The target is SixA, a phosphohistidine phosphatase from Chloroflexota. Its binding site is a largely nonpolar helical surface bordered by loops that carry charged and polar side chains.

Target sequence: MELYFFRHGHAEDAQGPDFDDYARKLTDKGVERTQDAARALHKLGVKPARIYTSPRLRARQTADILSSTLGITPEARDEVNFGFNPQFIPALIHDLTNDLAVLFVGHEPDLSITVCALVGGGEIEMKKGGIARVDLLARTPLRGMLMWVLTPRVLEVVAG

Starting nanobody (VHH) sequence: EVQLVESGGGLVQPGGSLRLSCAASGRTSIPLYMAWYRQAPGKGRELVAGITGGGGLYYADSVKGRFTISRDNAKNTLYLQMNSLRPEDTAVYYCAAFYINLLGGNPNNFSHDYYWGQGTLVTVSS

A model of the two together, with the target as the first chain:
Amino acid sequence: MELYFFRHGHAEDAQGPDFDDYARKLTDKGVERTQDAARALHKLGVKPARIYTSPRLRARQTADILSSTLGITPEARDEVNFGFNPQFIPALIHDLTNDLAVLFVGHEPDLSITVCALVGGGEIEMKKGGIARVDLLARTPLRGMLMWVLTPRVLEVVAG
Amino acid sequence: EVQLVESGGGLVQPGGSLRLSCAASGRTSIPLYMAWYRQAPGKGRELVAGITGGGGLYYADSVKGRFTISRDNAKNTLYLQMNSLRPEDTAVYYCAAFYINLLGGNPNNFSHDYYWGQGTLVTVSS
Repeated sequence: MELYFFRHGHAEDAQGPDFDDYARKLTDKGVERTQDAARALHKLGVKPARIYTSPRLRARQTADILSSTLGITPEARDEVNFGFNPQFIPALIHDLTNDLAVLFVGHEPDLSITVCALVGGGEIEMKKGGIARVDLLARTPLRGMLMWVLTPRVLEVVAG
Repeated sequence: EVQLVESGGGLVQPGGSLRLSCAASGRTSIPLYMAWYRQAPGKGRELVAGITGGGGLYYADSVKGRFTISRDNAKNTLYLQMNSLRPEDTAVYYCAAFYINLLGGNPNNFSHDYYWGQGTLVTVSS
């Protein structure tokens, strides 16, 4: 099973003491780079059977843009919000066969730490609009192999 | 088996400071990751700050420049220094720690454990 971990795109800065972080949206730059990423992932043959997203607006917008090219309606899940970790993954993939792929749209550092936990340690850096691919080796215990980490710049080049 | 115990929460006026502590017991190994999360009434939980075993630091935009995360490996204790506190910082603050276990000494066979503390209440009010 292929697991993809996508960090939401470039978002507006937090503003003022009454700022609602749930409503912080993508910038125009974030939208454009996510559109490039969607085209790049299509060219790379990324075909998720499910897209799960954090309920925060910047993540939902990211997932919607990816969905417009990848063809799967995203599902907002609070498990993918801040606090996401490998313990949530088994329930989210329980009904899927090993030949399928799942895409998670979420936040740093939870995504980087989740990837490193799945592969046995290390440290990685995920840029806004970047993606990591982990191929599962086992579900019990949950572990996998890091296949790649792609930055928005690499995705832009692939998109053409 | 790991237990996380938070302390240092309380009532403080806006502009004040608090230092939170999280003592980890039950293991001597350094966790892959430790972090402070918070949850205000009626809101979802959010990351406040995190520190990796290698010393990498992460901060939420809302606390950057005001809060400092640190760790004392000898005491197995995580700290959060909170300065210039605001009413919107009012929440229950949770310590989290994340560990990797090598099963039977085999580098290809491992598991992971994620632990949460019970939380400590921080109230910022005039």

All structures and binding effects here are model predictions, and experiments might show otherwise. Residues are numbered sequentially along each chain, not by an antibody scheme. Each round makes a swap in the baseline, the best nanobody so far.

## Round 1: Y33V

Problem: In CDR1, Y33 rests against target P109 and I113. What happens with valine in its place?

Solution: The swap is predicted to weaken binding, so Y33 stays. The variant cannot be placed reliably on the target, leaving its contacts unknown. Valine may be too short to span both residues.

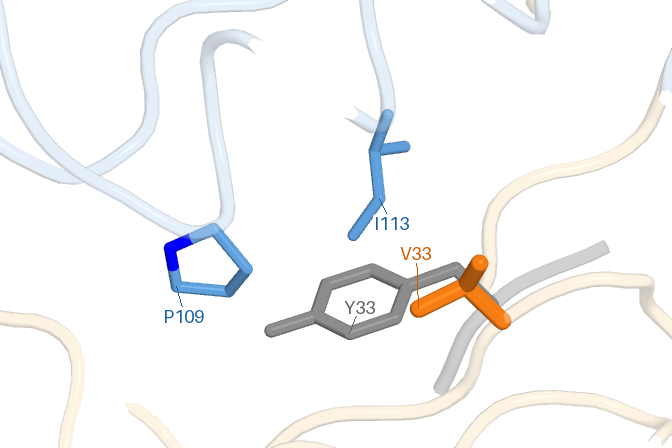
Y33V laid onto the earlier pose beside target P109 and I113, with the old side chain gray, the new one orange and target residues blue. These views use one predicted model apiece and draw its polar contacts as dashes; the discussion ignores those that don't recur across predictions.

## Round 2: G56R

Problem: G56 in CDR2 has no consistent contact with the target. How does arginine fare here?

Solution: It is expected to enhance affinity, and G56R joins the baseline. The arginine lies against target E125, forms a salt bridge with it and hydrogen-bonds to the I124 backbone. Reaching this acidic loop probably helps. Elsewhere, binder R45 loses a hydrogen bond to target F82, and binder E46 is no longer near the like-charged target D21.

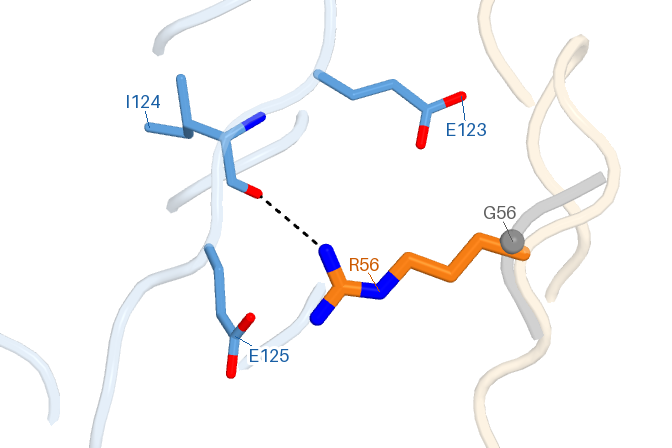
G56R beside target E123, I124 and E125.

## Round 3: Y58H

Problem: Y58 in CDR2 sits against target P109. What does histidine's smaller ring do?

Solution: The change is computed to be unfavorable and is dropped. Histidine still meets P109, so the contacts alone give no explanation. A smaller, more polar ring may cover proline less well.

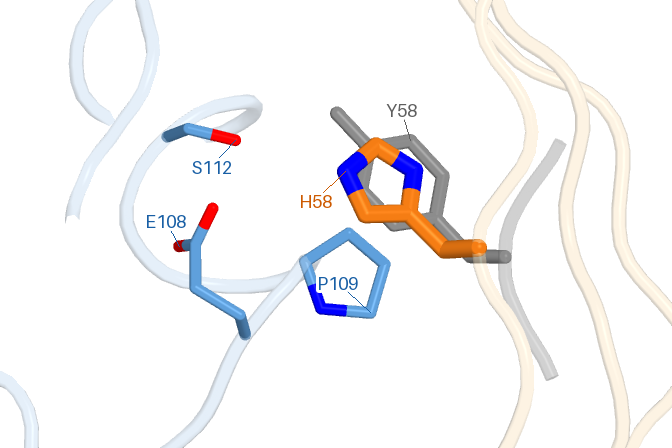
Y58H near target E108, P109 and S112.

## Round 4: S111T

Problem: S111 in CDR3 touches target P141. Does threonine's extra methyl group matter?

Solution: It is predicted to be neutral, and serine remains. Threonine keeps the P141 contact and finds no new partner, while binder Y114 stops packing against target Q87.

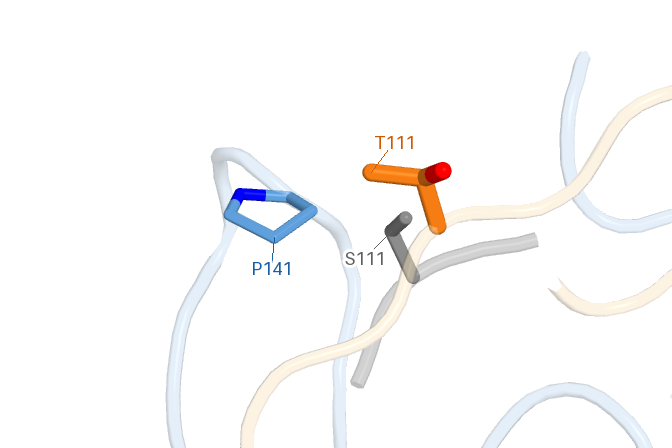
S111T next to target P141.

## Round 5: Y58R

Problem: What if binder Y58, lying against target P109, becomes a flexible, charged arginine?

Solution: This is expected to reduce affinity, so tyrosine stays. The P109 contact persists, but binder R56 loses its hydrogen bond to target I124 and its packing against E125. Arginine may suit proline poorly and also disturb the positively charged R56.

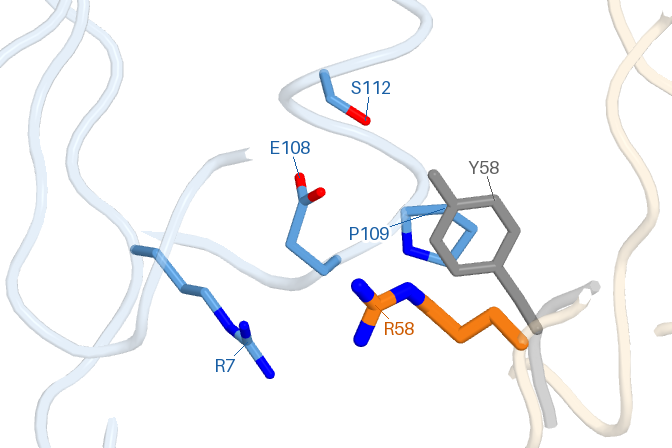
Y58R with target R7, E108, P109 and S112.

## Round 6: Y33L

Problem: Binder Y33 covers target P109 and I113. How does leucine compare?

Solution: Predicted binding is about the same, and the baseline stands. Leucine reaches both residues, with a few contacts shifting elsewhere. Taken with valine, this suggests that nonpolar reach matters more here than aromaticity.

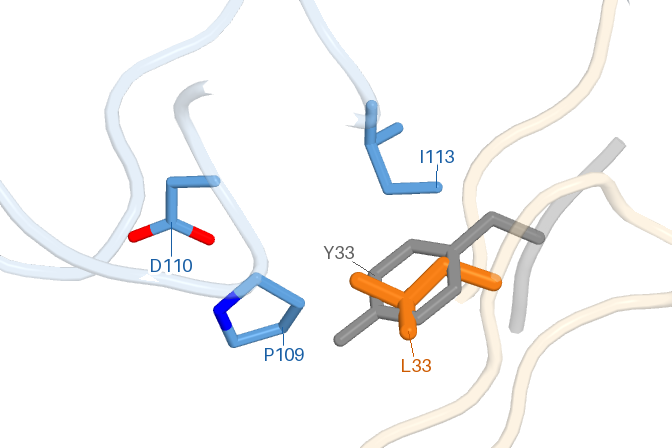
Y33L beside target P109, D110 and I113.

## Round 7: R56N

Problem: Binder R56 pairs with target E125 and hydrogen-bonds to the I124 backbone. What follows from an uncharged asparagine?

Solution: Affinity is expected to hold steady, and arginine is retained. Asparagine trades those contacts for a hydrogen bond to target E123, so a polar link to this loop may suffice without a charge.

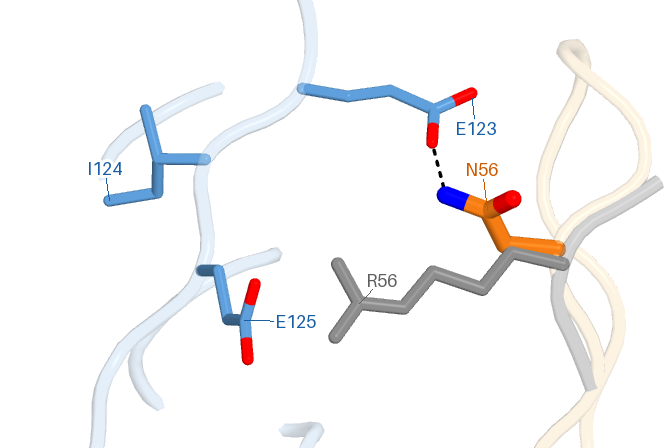
R56N near target E123, I124 and E125.

## Round 8: N108G

Problem: In the baseline, N108 of CDR3 only grazes target R143. What does removing its side chain do?

Solution: The swap is predicted to be beneficial and is carried forward. The G108 backbone hydrogen-bonds to R143. The starting design has this bond with asparagine too, so glycine's flexibility may simply make it easier to form.

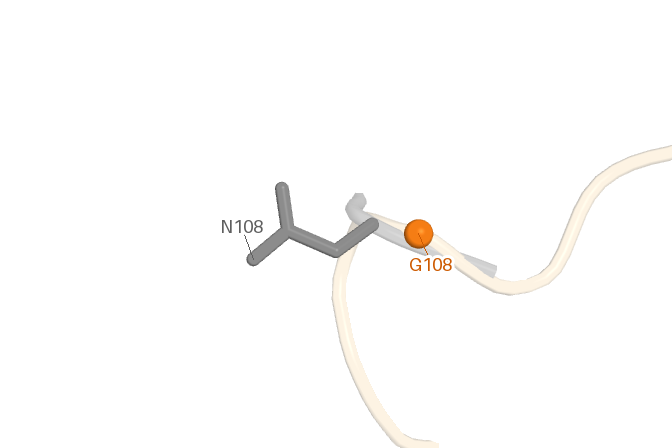
N108G, with no target residue close enough to draw.

## Round 9: H112F

Problem: H112 in CDR3 contacts target P86 and A117 and hydrogen-bonds to the L142 backbone. How does phenylalanine fare?

Solution: It is predicted to weaken binding greatly, so histidine stays. Phenylalanine keeps both packing partners and gains a backbone hydrogen bond to target Q87, but its ring cannot hydrogen-bond to L142. That link may anchor the loop, since binder I100, along with L32 and Y37, also loses packing.

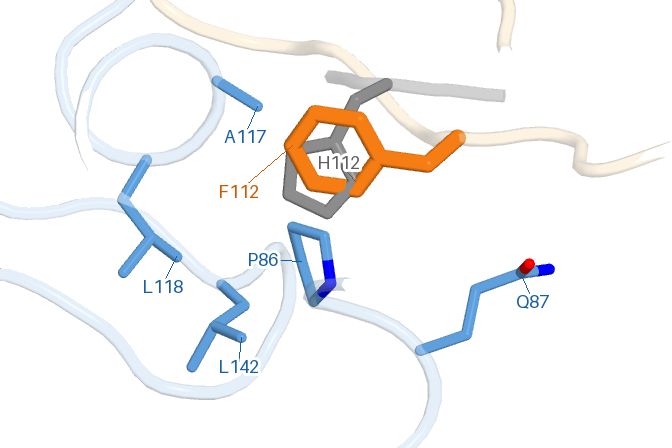
H112F among target P86, Q87, A117, L118 and L142.

## Round 10: F98L

Problem: F98 in CDR3 now leans on target I113. What comes of exchanging its ring for leucine?

Solution: The result is computed to be strongly favorable, and F98L enters the baseline. Leucine touches both I113 and A117, while binder L32 reaches target G121 and binder W116 reaches target G83. The smaller side chain plausibly lets the surfaces settle closer.

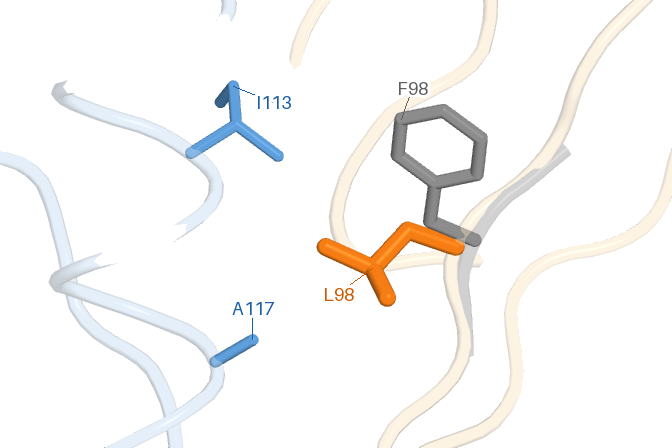
F98L beside target I113 and A117.

## Round 11: Y58F

Problem: Binder Y58 still rests on target P109. Does losing its hydroxyl matter?

Solution: The loss is predicted to be neutral, and Y58 is kept. Phenylalanine holds the same contact. Given the histidine and arginine results, a largely nonpolar ring seems to be what counts.

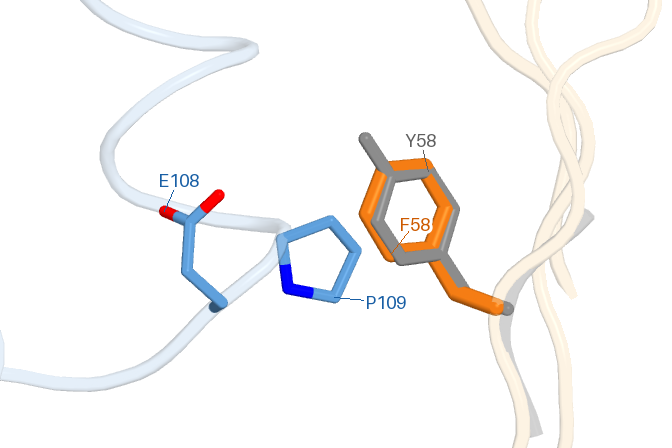
Y58F near target E108 and P109.

## Round 12: G54H

Problem: G54 in CDR2 hydrogen-bonds through its backbone to target E123. What does histidine change?

Solution: Computed binding hardly moves, so glycine remains. Histidine lies against E123 instead of bonding to it. Binder R56 also meets E123, and binder F110 gains a backbone hydrogen bond to target R143. The gains and loss may cancel.

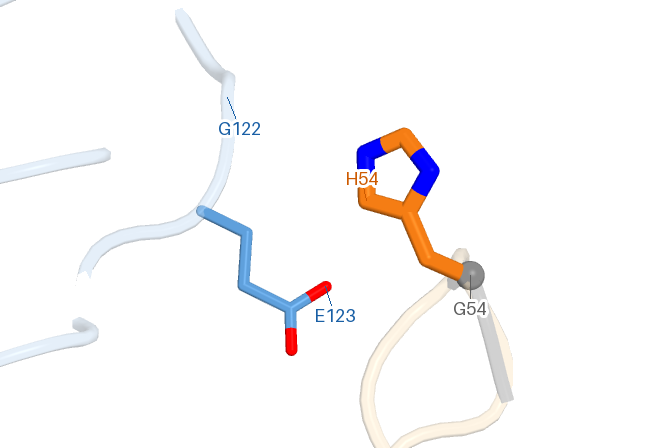
G54H next to target G122 and E123.

## Round 13: R56K

Problem: In this baseline, binder R56 makes just its salt bridge with target E125. How does lysine compare?

Solution: Expected affinity is essentially unchanged, and arginine stays. Lysine forms the same bridge, consistent with several polar side chains serving here.

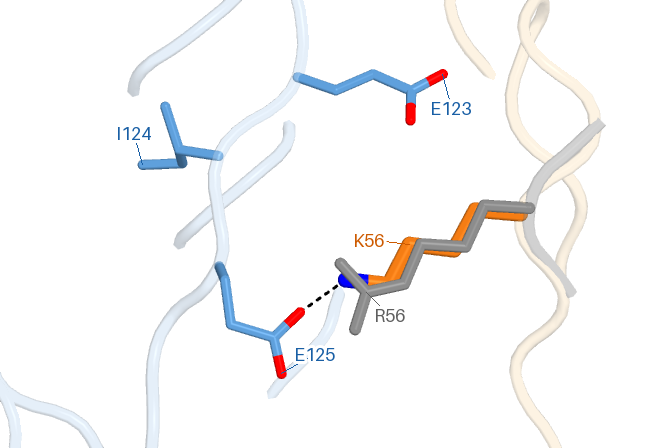
R56K beside target E123, I124 and E125.

## Round 14: L32I

Problem: L32 in CDR1 touches target C116, A117 and G121. What happens with its isomer, isoleucine?

Solution: The swap is predicted to be neutral and is not adopted. Isoleucine merely brushes A117, suggesting that leucine's wider contacts contribute little.

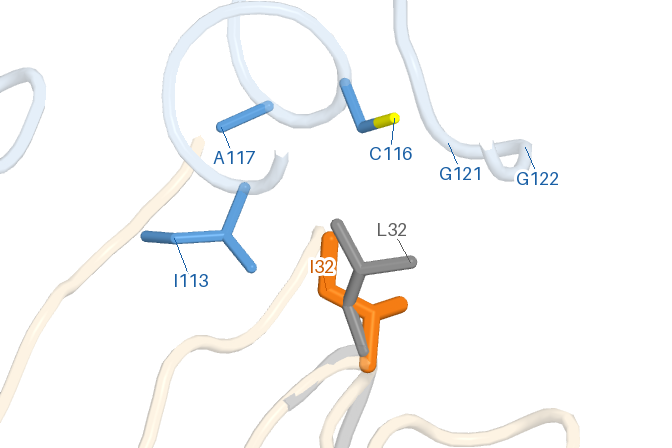
L32I with target I113, C116, A117, G121 and G122.

## Round 15: F110M

Problem: F110 in CDR3 lies across target L118, V119, G120 and R143. How does methionine do there?

Solution: It is predicted to be deleterious, so phenylalanine remains. Methionine meets the same residues, though binder L32 loses target G121. A flexible chain may cover this patch less well than a flat ring.

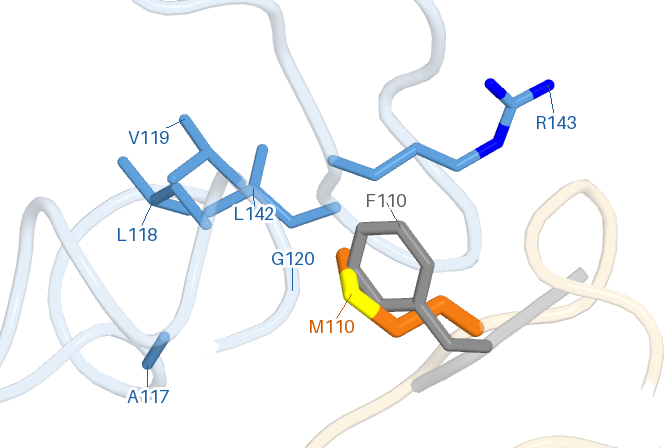
F110M among target A117, L118, V119, G120, L142 and R143.

## Round 16: F110Y

Problem: What if binder F110, on that same patch, gains a hydroxyl?

Solution: Binding is computed to be similar, leaving the baseline as it is. Tyrosine preserves the packing and adds a hydrogen bond to the target L118 backbone, which may only repay the cost of taking the hydroxyl out of water.

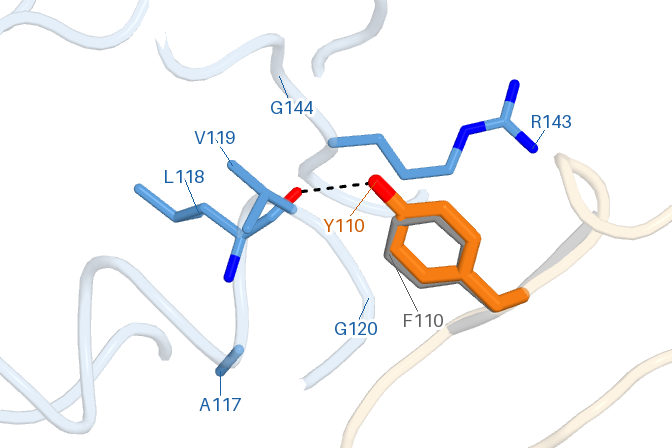
F110Y among target A117, L118, V119, G120, R143 and G144.

## The resulting design

The best design is G56R+N108G+F98L, predicted to bind far more strongly than the start, with a confidently modelled interface.

Final sequence: EVQLVESGGGLVQPGGSLRLSCAASGRTSIPLYMAWYRQAPGKGRELVAGITGGGRLYYADSVKGRFTISRDNAKNTLYLQMNSLRPEDTAVYYCAALYINLLGGNPGNFSHDYYWGQGTLVTVSS

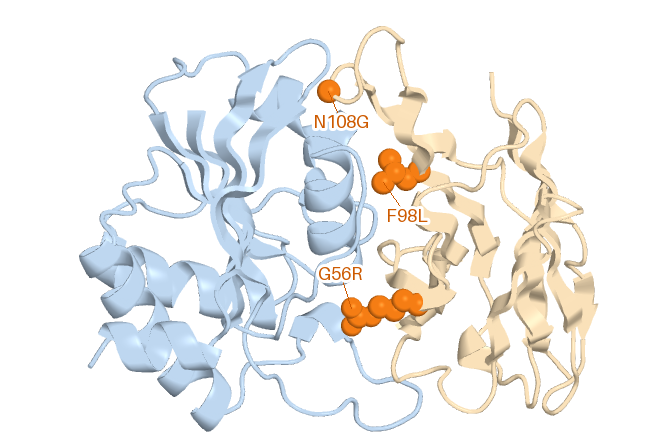
The final complex, with the target pale blue, the binder pale orange and side chains that differ from the start as orange spheres.

The predictions favor well-fitted nonpolar side chains over target P109, I113 and A117: leucine rather than phenylalanine at binder position 98, tyrosine or leucine at 33, and tyrosine or phenylalanine at 58. Toward target L142 and R143, they favor a CDR3 with glycine at 108, an aromatic ring at 110 and a hydrogen-bonding histidine at 112. The acidic loop bearing target E123 and E125 suits a polar side chain at binder 56, whether arginine, lysine or asparagine.

Binder positions 32, 54 and 111 tolerate the swaps tried. The predictions argue against shortening 33 to valine, leaving 56 as glycine, placing histidine or arginine at 58, using methionine at 110 and, above all, replacing H112 with phenylalanine.